The starting design was an antibody Fv that had no reliable modeled position on its target, a winged helix-turn-helix domain-containing protein from an unclassified Polynucleobacter. All structures here were computed, and every statement about binding is a prediction from a modeled interface, not a measurement.

Target sequence: MQKNNRTSLGGGPLLNYARIFRVLGQESRLEVLNLIYLSGEDGIKPKEIIGKLGVDGGTLHFHLDRLRAFNLIVTKAGDPRGIYYPNNSALMELAGFFAPIQAEDKRDIALAA

Starting design: VH: EVQLQESGPSLVKPSQTLSLTCSVTGDSITSSSASWIRKFPGNKLEYMGYINRSGGTYYHPSLKSRISITRDTSKNQYYLQLNSVTTEDTATYYCARRTFEYWGQGTSVTVSS VL: DIVLTQSPATLSVTPGDSVSLSCRASQSIYDYLHWYQQKSHESPRLLIKYADELESGIPSRFSGSGSGTDFTLSINSVETEDFGMYFCQQNYSRSNTFGGGTKLEIK

In silico complex, binder last:
């Protein structure tokens, strides 16, 4: 999915990555994200997250709002139950940002420069 | 089958430090969070603070200058320390899971000269 | 801090009566409101979580309702074992707070 985002030095995805890392740079929010990703396709409700972490409701919803605003988690349209799911394509994009640069990618970077 | 039990002195003199222990059986405290709560004469409950799974703490602002909540995972125990006590600290002290489904039986503490 | 105001302070009833206990929050706490029973010389016992979810092992004569700022605990046909203190508690904020309690006593 993320073919050349790492090669863009002029803006775009790099600025977004910096904002994502700032969002993820809080331990309690990262714990929330981890629980949602471990829940997989079943998803997880806020009250179950509270049961596991003991975080208060207001703090949890603040974290969920931030995580959702950066597309790190999703809800299903039309489902009033408030179940949160991983956004696996976002996780794969982040993993790609840190992946070692391959020989093919190095050629792409050199040509764009 | 999780059980919490408070222990410590029943009488403390003003200006001294109150130290209480919460012993946990039936579960490891490395995977859970705990709160300390006290009940004053007259049945008023006060939330004092918590310690989370990572060892991070939160203290109610009215107590923040005097309170310390710690744990020893090898002994499976939580600890409450309240400095510079006055007669207004006379209460029954409880430890509980942060989600409040499991409470200790409580320990009565009188602060008196 | 979010203030929880319970009313009435004392409720005197005969076994078999049905009763309602009120808890009002000073700001919206959505449904992050929980109810406890505490009898003399015992720990609090969780009855209802999240305004209306009956805790496992609690008799079905207990029920809860409300959201936002106004919450109610209902006991349908009070039994002699139900007399004692009832507290509401919110965990919407990190500074959890409890209500002042309602004493349910025999008339």
């Amino acid at each position: 999915m993320q073919k050349n985002n790492r090669t863009s030095l002029g803006g775009g995805p790099l600025l977004n990555y910096a904002r994502i890392f700032r969002v993820l740079g809080q331990e309690s929010r990262l714990e929330v994200l981890n629980l949602i990703y471990l829940s997989g396709e079943d998803g997880i409700k806020p009250k179950e997250i509270i049961g596991k972490l003991g975080v208060d409701g207001g703090t949890l919803h603040f974290h969920l709002d931030r995580l959702r605003a950066f597309n790190l988690i999703v809800t299903k349209a039309g489902d009033p139950r408030g179940i949160y799911y991983p956004n696996n394509s976002a996780l794969m994009e982040l993993a790609g940002f840190f992946a070692p640069i391959q020989a093919e990618d190095k050629r792409d970077i050199a040509l764009a420069a | 089958e999780v059980q919490l039990q408070e222990s410590g002195p029943s009488l403390v003199k003003p200006s001294q430090t109150l130290s209480l222990t919460c012993s946990v059986t039936g579960d490891s405290i490395t995977s859970s969070s705990a709160s300390w709560i006290r009940k004053f004469p007259g049945n008023k409950l006060e939330y004092m603070g918590y310690i989370n799974r990572s060892g991070g703490t939160y203290y109610h602002p009215s107590l923040k200058s005097r309170i310390s909540i710690t744990r020893d995972t090898s002994k499976n125990q939580y600890y409450l320390q309240l400095n510079s006590v006055t007669t207004e600290d006379t209460a029954t002290y409880y430890c509980a899971r942060r989600t409040f489904e499991y409470w200790g039986q409580g320990t009565s503490v009188t602060v008196s000269s | 801090d979010i203030v929880l105001t319970q009313s009435p302070a004392t409720l005197s009833v005969t076994p078999g009566d049905s009763v309602s206990l009120s808890c009002r929050a000073s700001q919206s706490i959505y449904d992050y409101l929980h109810w406890y029973q505490q009898k003399s010389h015992e720990s609090p016992r969780l009855l209802i979580k999240y305004a209306d979810e009956l805790e496992s092992g609690i008799p079905s004569r207990f029920s809860g309702s409300g959201s936002g700022t106004d919450f109610t605990l209902s006991i349908n046909s009070v039994e002699t074992e139900d007399f004692g203190m009832y507290f509401c508690q919110q965990n919407y904020s990190r500074s959890n707070t409890f209500g002042g309690g309602t004493k349910l006593e025999i008339k």

The prefixes H: and L: mark the antibody's heavy and light chains, and unprefixed residue numbers belong to the target. Numbering runs sequentially along each chain instead of following an antibody scheme.

## Variant 1: L:Asn91 to Phe

This mutation put an aromatic ring in CDR-L3, where L:Asn91 had no assignable contacts. The variant was predicted to bind worse than the starting design. Its placement remained uncertain, leaving no structural explanation, and it was dropped.

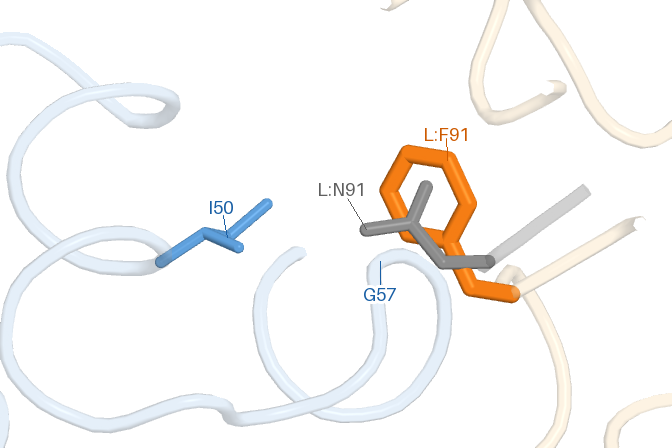
L:Asn91 to Phe, with the old side chain in gray, the new in orange, and target residues Ile50 and Gly57 in blue. Dashes in these pictures mark polar contacts in a single prediction; some don't hold up in repeat predictions, and the text doesn't count them.

## Variant 2: L:Tyr92 to Trp

Neighboring L:Tyr92, also without defined contacts, became Trp. The calculation favored this variant, making it the best design so far. The antibody now had a credible position, with L:Trp92 lying against Gly57, Gly58 and His61 and forming a backbone hydrogen bond with Gly58. Glycines leave a helix surface open, which probably suited the broad indole ring.

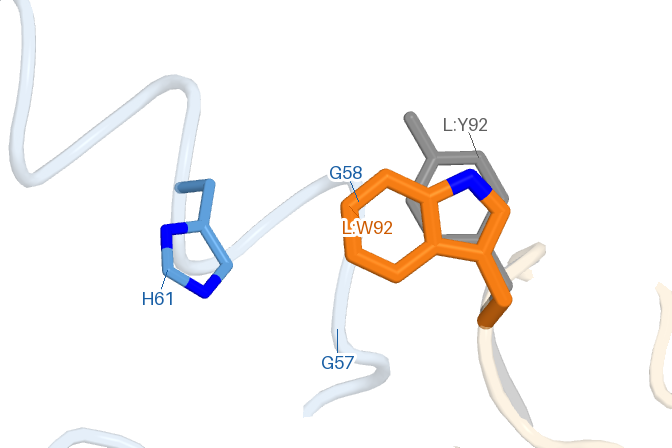
L:Tyr92 to Trp, beside Gly57, Gly58 and His61.

## Variant 3: H:Ser54 to Phe

In CDR-H2, Phe replaced H:Ser54, which had hydrogen-bonded to Glu27. Predicted binding was about the same, so Ser stayed. The ring rested on Glu31 and Leu53, while CDR-H1 traded a hydrogen bond to Leu53 for bonds to Gly51 and Lys52. H:Arg53 and H:Arg98 also lost contacts, so gains and losses may have canceled.

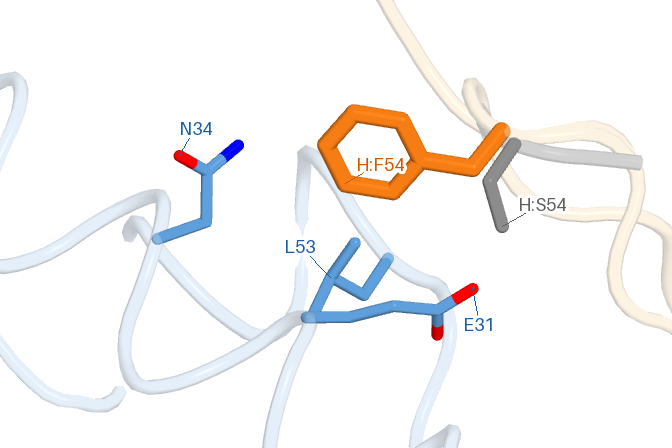
H:Ser54 to Phe near Glu31, Asn34 and Leu53, with the old binder overlaid on the new pose.

## Variant 4: H:Ser33 to Ala and H:Arg53 to Ile

H:Ser33 in CDR-H1 had hydrogen-bonded to the Leu53 backbone, while H:Arg53 in CDR-H2 had touched Leu53 and formed a salt bridge with Glu31. Together, the mutations were predicted to stabilize the complex, and both were kept.

H:Ile53 lay against Leu53, and H:Ala33 only grazed Lys52, Leu53 and Gly54. The salt bridge and hydrogen bond disappeared, as did the contacts of H:Arg98 with Gly54. A less polar surface around Leu53 may have outweighed these losses, though neither mutation was tested alone.

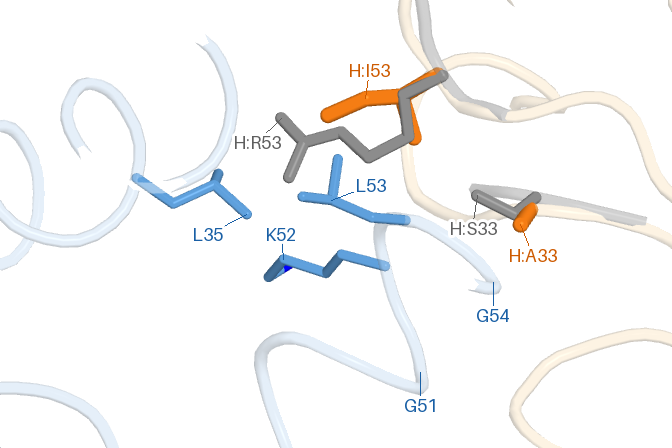
H:Ser33 to Ala and H:Arg53 to Ile near Lys52, Leu53 and Gly54, with the old binder overlaid on the new pose.

## Variant 5: L:Trp92 to His

His replaced the Trp covering Gly57, Gly58 and His61. This was predicted to destabilize the complex, and Trp was retained. The backbone bond to Gly58 survived but the packing did not, suggesting that the large ring itself mattered.

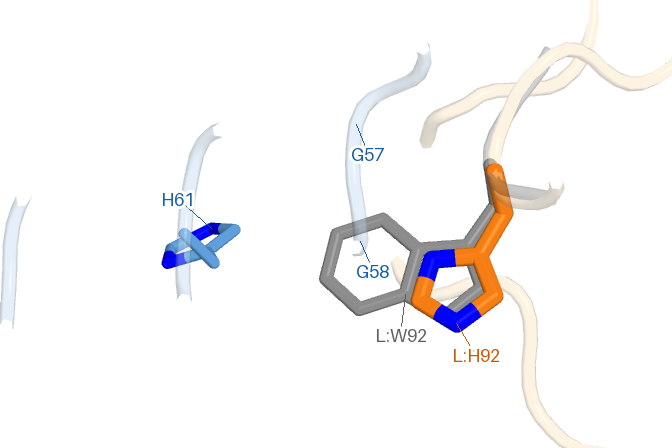
L:Trp92 to His, beside Gly57, Gly58 and His61.

## Variant 6: H:Ser32 to Tyr and L:Trp92 to Tyr

H:Ser32 in CDR-H1 had only brushed Lys52, whereas L:Trp92 had covered the glycine patch and His61. The variant was predicted to bind far worse and was discarded. It could no longer be placed reliably. Losing the indole was a plausible cause, but the heavy-chain mutation could have contributed.

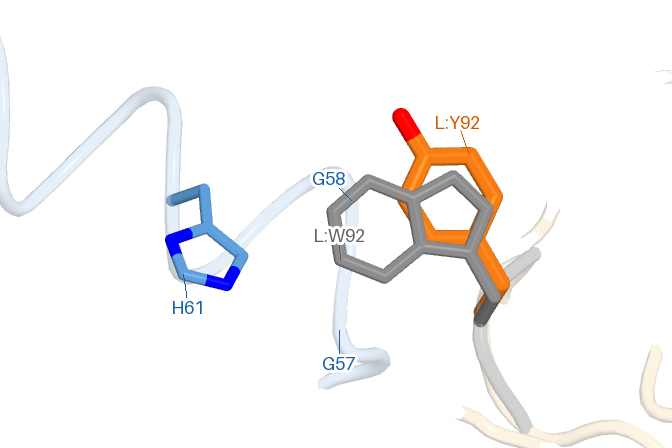
L:Trp92 to Tyr, shown with Gly57, Gly58 and His61.

## Variant 7: H:Gly56 to Ser and L:Arg94 to Ser

H:Gly56 in CDR-H2 had made no lasting target contact, and L:Arg94 in CDR-L3 had leaned on Asp56. The double mutant was predicted to bind better and became the best design so far. H:Ser56 hydrogen-bonded to Glu27 and Glu31, while L:Ser94 scarcely reached Asp56. A small hydroxyl suits neighboring carboxylates and may explain the gain, although the two mutations' effects were not separated.

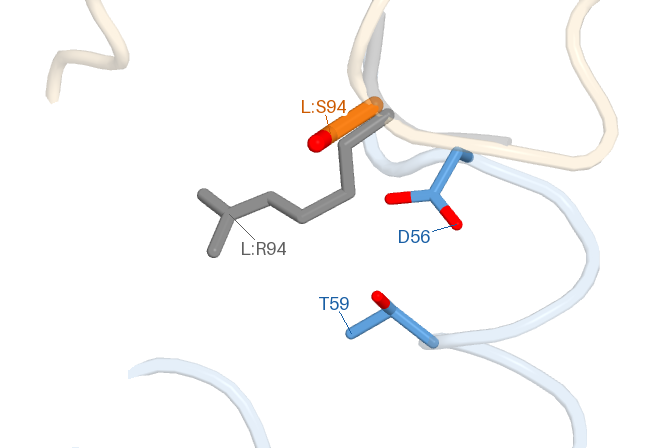
L:Arg94 to Ser, near Asp56 and Thr59.

## Variant 8: L:Tyr50 to Arg

L:Tyr50 in CDR-L2 had rested against Lys47. The calculation was indifferent to Arg, which was not adopted. It found no steady partner, and L:Asp31 lost its salt bridge to Lys47. Meanwhile, L:Tyr32 shifted from Ile50 to His61 and H:Asn52 gained a hydrogen bond to the Leu53 backbone, perhaps compensating.

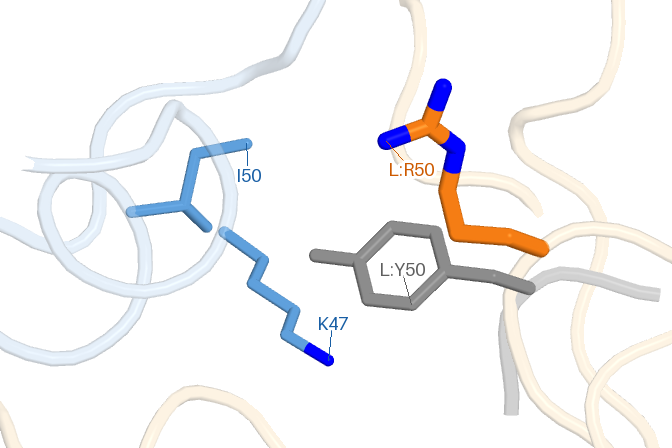
L:Tyr50 to Arg, shown with Lys47 and Ile50.

## Variant 9: H:Asn52 to Tyr and H:Ser56 to Asp

Both original CDR-H2 residues had hydrogen-bonded to Glu31, with H:Asn52 also touching Leu53 and H:Ser56 also bonding to Glu27. The calculation strongly disfavored the pair, and neither was kept.

Those hydrogen bonds vanished: H:Tyr52 lay against Val55, and H:Asp56 hardly met Glu27 and Ser28. H:Ala33 also lost its hold on Lys52 and Leu53. Repulsion between Asp and the glutamates, the bulk of Tyr, or both could have been responsible.

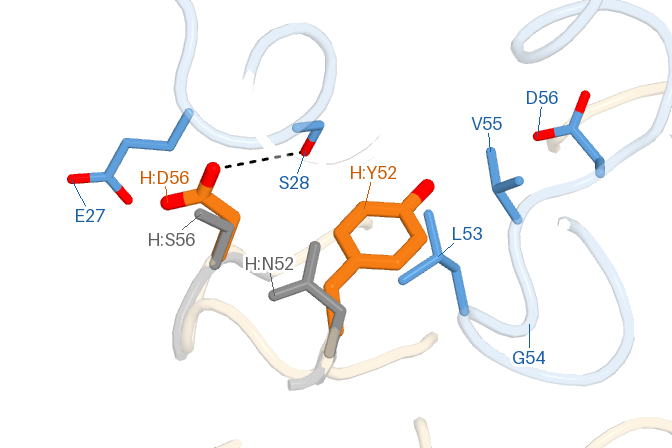
H:Asn52 to Tyr and H:Ser56 to Asp near Glu27, Ser28 and Val55, with the old binder overlaid on the new pose.

## Variant 10: H:Ser56 to His and L:Trp92 to Asn

H:Ser56 had bridged Glu27 and Glu31, and L:Trp92 had covered Gly57, Gly58 and His61. Predicted binding worsened, so both mutations were set aside. H:His56 bonded to Glu31 but not Glu27, and L:Asn92 kept only the backbone bond to Gly58. Either loss could have outweighed new contacts made by H:Asn52 and L:Tyr32.

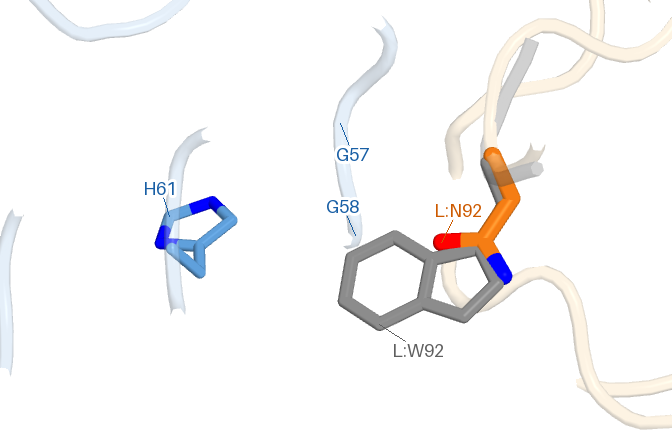
L:Trp92 to Asn, beside Gly57, Gly58 and His61.

## Variant 11: H:Ser54 to Phe

Phe again replaced H:Ser54, which by now sat against Glu31. The mutation was predicted to stabilize the complex and was carried forward. The ring spread over Glu31, Asn34 and Leu53 with no contacts lost elsewhere. Unlike in variant 3, Ser had no hydrogen bond to surrender and H:Ser56 already engaged Glu27, which may explain why the added packing now paid off.

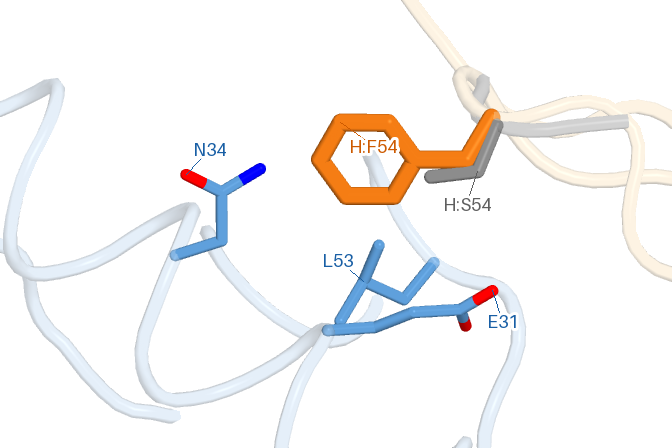
H:Ser54 to Phe, beside Glu31, Asn34 and Leu53.

## Variant 12: H:Phe100 to Leu and L:Ser93 to Ala

H:Phe100 in CDR-H3 had no persistent target contact, and L:Ser93 in CDR-L3 only skimmed Asp56. The prediction was essentially unchanged, and neither mutation was kept. Both replacements remained just as peripheral, so there was probably little to gain or lose.

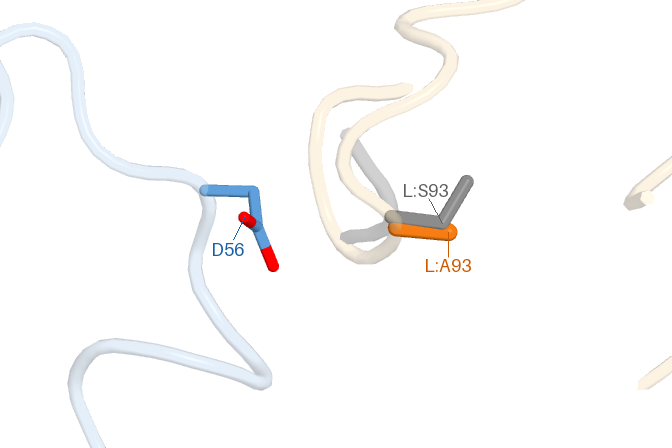
L:Ser93 to Ala, near Asp56.

## Variant 13: L:Ser93 to Ala

L:Ser93, at the edge of Asp56, was next mutated alone. The calculation showed no real preference, so Ser remained. Ala made the same glancing contact, implying that the hydroxyl contributed little.

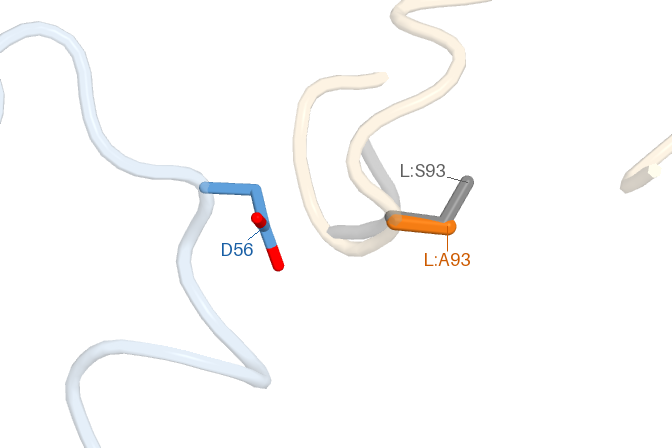
L:Ser93 to Ala, shown with Asp56.

## Variant 14: H:Arg98 to Asn

H:Arg98 in CDR-H3 had only brushed Gly51 in the best design so far. Asn left predicted stability about level and was not adopted. It touched Gly51 just as lightly, suggesting that neither length nor charge mattered much here.

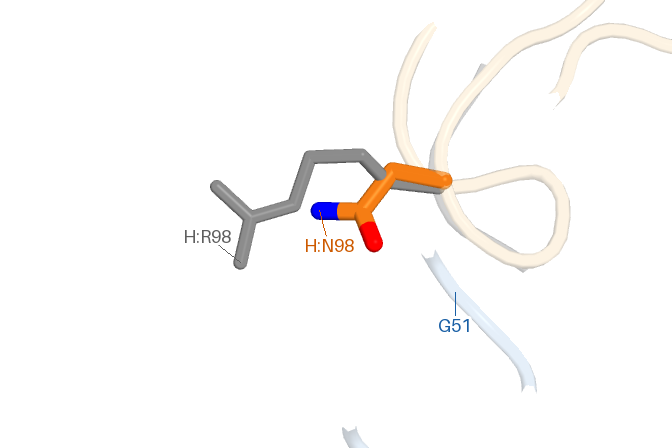
H:Arg98 to Asn, near Gly51.

## Variant 15: H:Asn52 to Thr and L:Trp92 to Tyr

H:Asn52 had engaged Glu31 and Leu53, while L:Trp92 had spanned both glycines and His61. This combination was disfavored by the calculation and dropped.

H:Thr52 kept both partners, and L:Tyr92 covered the glycines but missed His61. Some contacts formed elsewhere, but H:Ile53 came off Leu53 and H:Ser56 lost its hydrogen bond to Glu27. The smaller ring and the rearranged CDR-H2 contacts were both plausible causes.

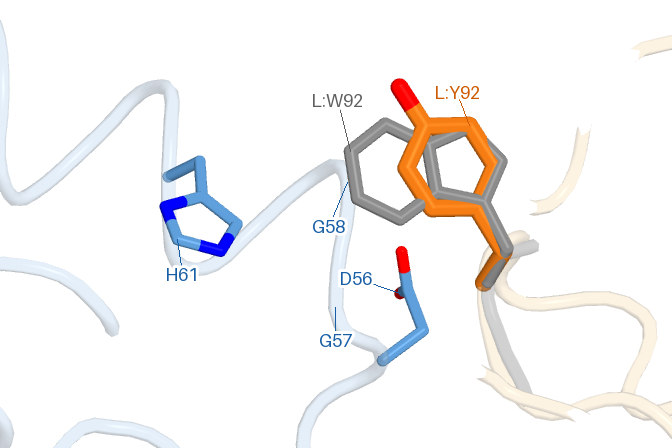
L:Trp92 to Tyr, beside Asp56, Gly57, Gly58 and His61.

## Variant 16: L:Asn91 to Val

Val replaced L:Asn91, which had formed a backbone hydrogen bond with Gly57. The variant was predicted to bind worse, so Asn stayed. That bond persisted, while H:Ala33 lost contacts with Lys52 and Leu53, H:Phe54 left Asn34, and H:Asn52 and H:Arg98 gained bonds to the target backbone. These mixed changes did not clearly explain the result.

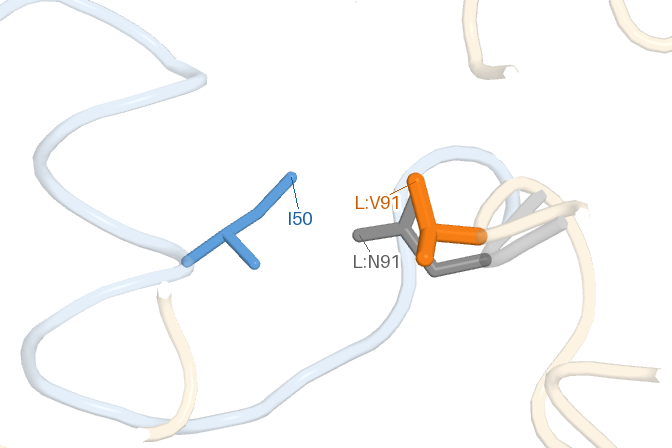
L:Asn91 to Val, near Ile50.

## Variant 17: H:Ser32 to Tyr

H:Ser32 had lightly touched Gly51 and Lys52. With Tyr, predicted binding was about the same, and the mutation was not kept. The ring remained marginal to the interface, which pointed toward Trp loss as the problem in variant 6, although the background differed. The heavy-chain contacts shifted just as in variant 16, so those shifts alone probably did not cause that earlier decline.

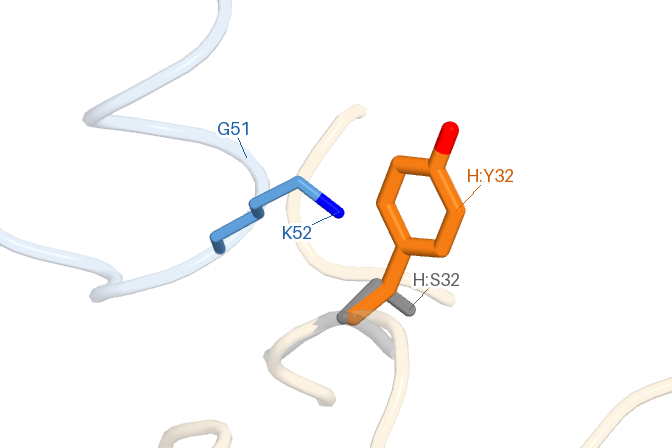
H:Ser32 to Tyr, near Gly51 and Lys52.

## The resulting design

Variant 11 was the best overall, with a confidently modeled interface and far better predicted binding than the start. It carried H:Ser33 to Ala, H:Arg53 to Ile, H:Ser54 to Phe, H:Gly56 to Ser, L:Tyr92 to Trp and L:Arg94 to Ser.

Final design: VH: EVQLQESGPSLVKPSQTLSLTCSVTGDSITSSAASWIRKFPGNKLEYMGYINIFGSTYYHPSLKSRISITRDTSKNQYYLQLNSVTTEDTATYYCARRTFEYWGQGTSVTVSS VL: DIVLTQSPATLSVTPGDSVSLSCRASQSIYDYLHWYQQKSHESPRLLIKYADELESGIPSRFSGSGSGTDFTLSINSVETEDFGMYFCQQNWSSSNTFGGGTKLEIK

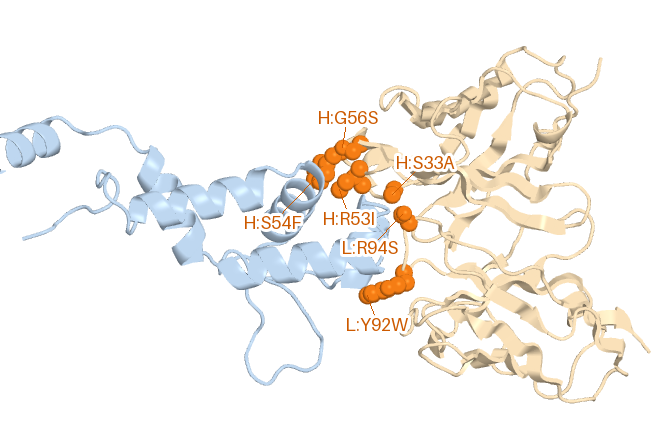
The whole final complex, with the target in pale blue, the binder in pale orange and the mutated side chains as orange spheres.

## What the predictions favored

The clearest preference was for a broad aromatic side chain, L:Trp92, over Gly57, Gly58 and His61. Every variant replacing it was disfavored, though only His replaced it without a second mutation. Next door, L:Asn91 was preferred to hydrophobic Phe or Val. In the final model, L:Tyr32 also hydrogen-bonded to His61, while L:Asp31 and L:Glu53 formed salt bridges with Lys47.

On the heavy chain, the predictions favored nonpolar side chains around Leu53, namely H:Ala33, H:Ile53 and H:Phe54, with Phe helping only after other mutations were in place. They also favored small, neutral hydrogen-bond donors facing the glutamates: H:Asn52 at Glu31, and H:Ser56 at Glu27 and Glu31. The evidence for those donors came from paired mutations.

Changes at the fringe, including those tried in CDR-H3, offered little. The predictions argued against shrinking the ring over the glycine patch, making L:Asn91 hydrophobic, or bringing added bulk and negative charge together to the acidic patch.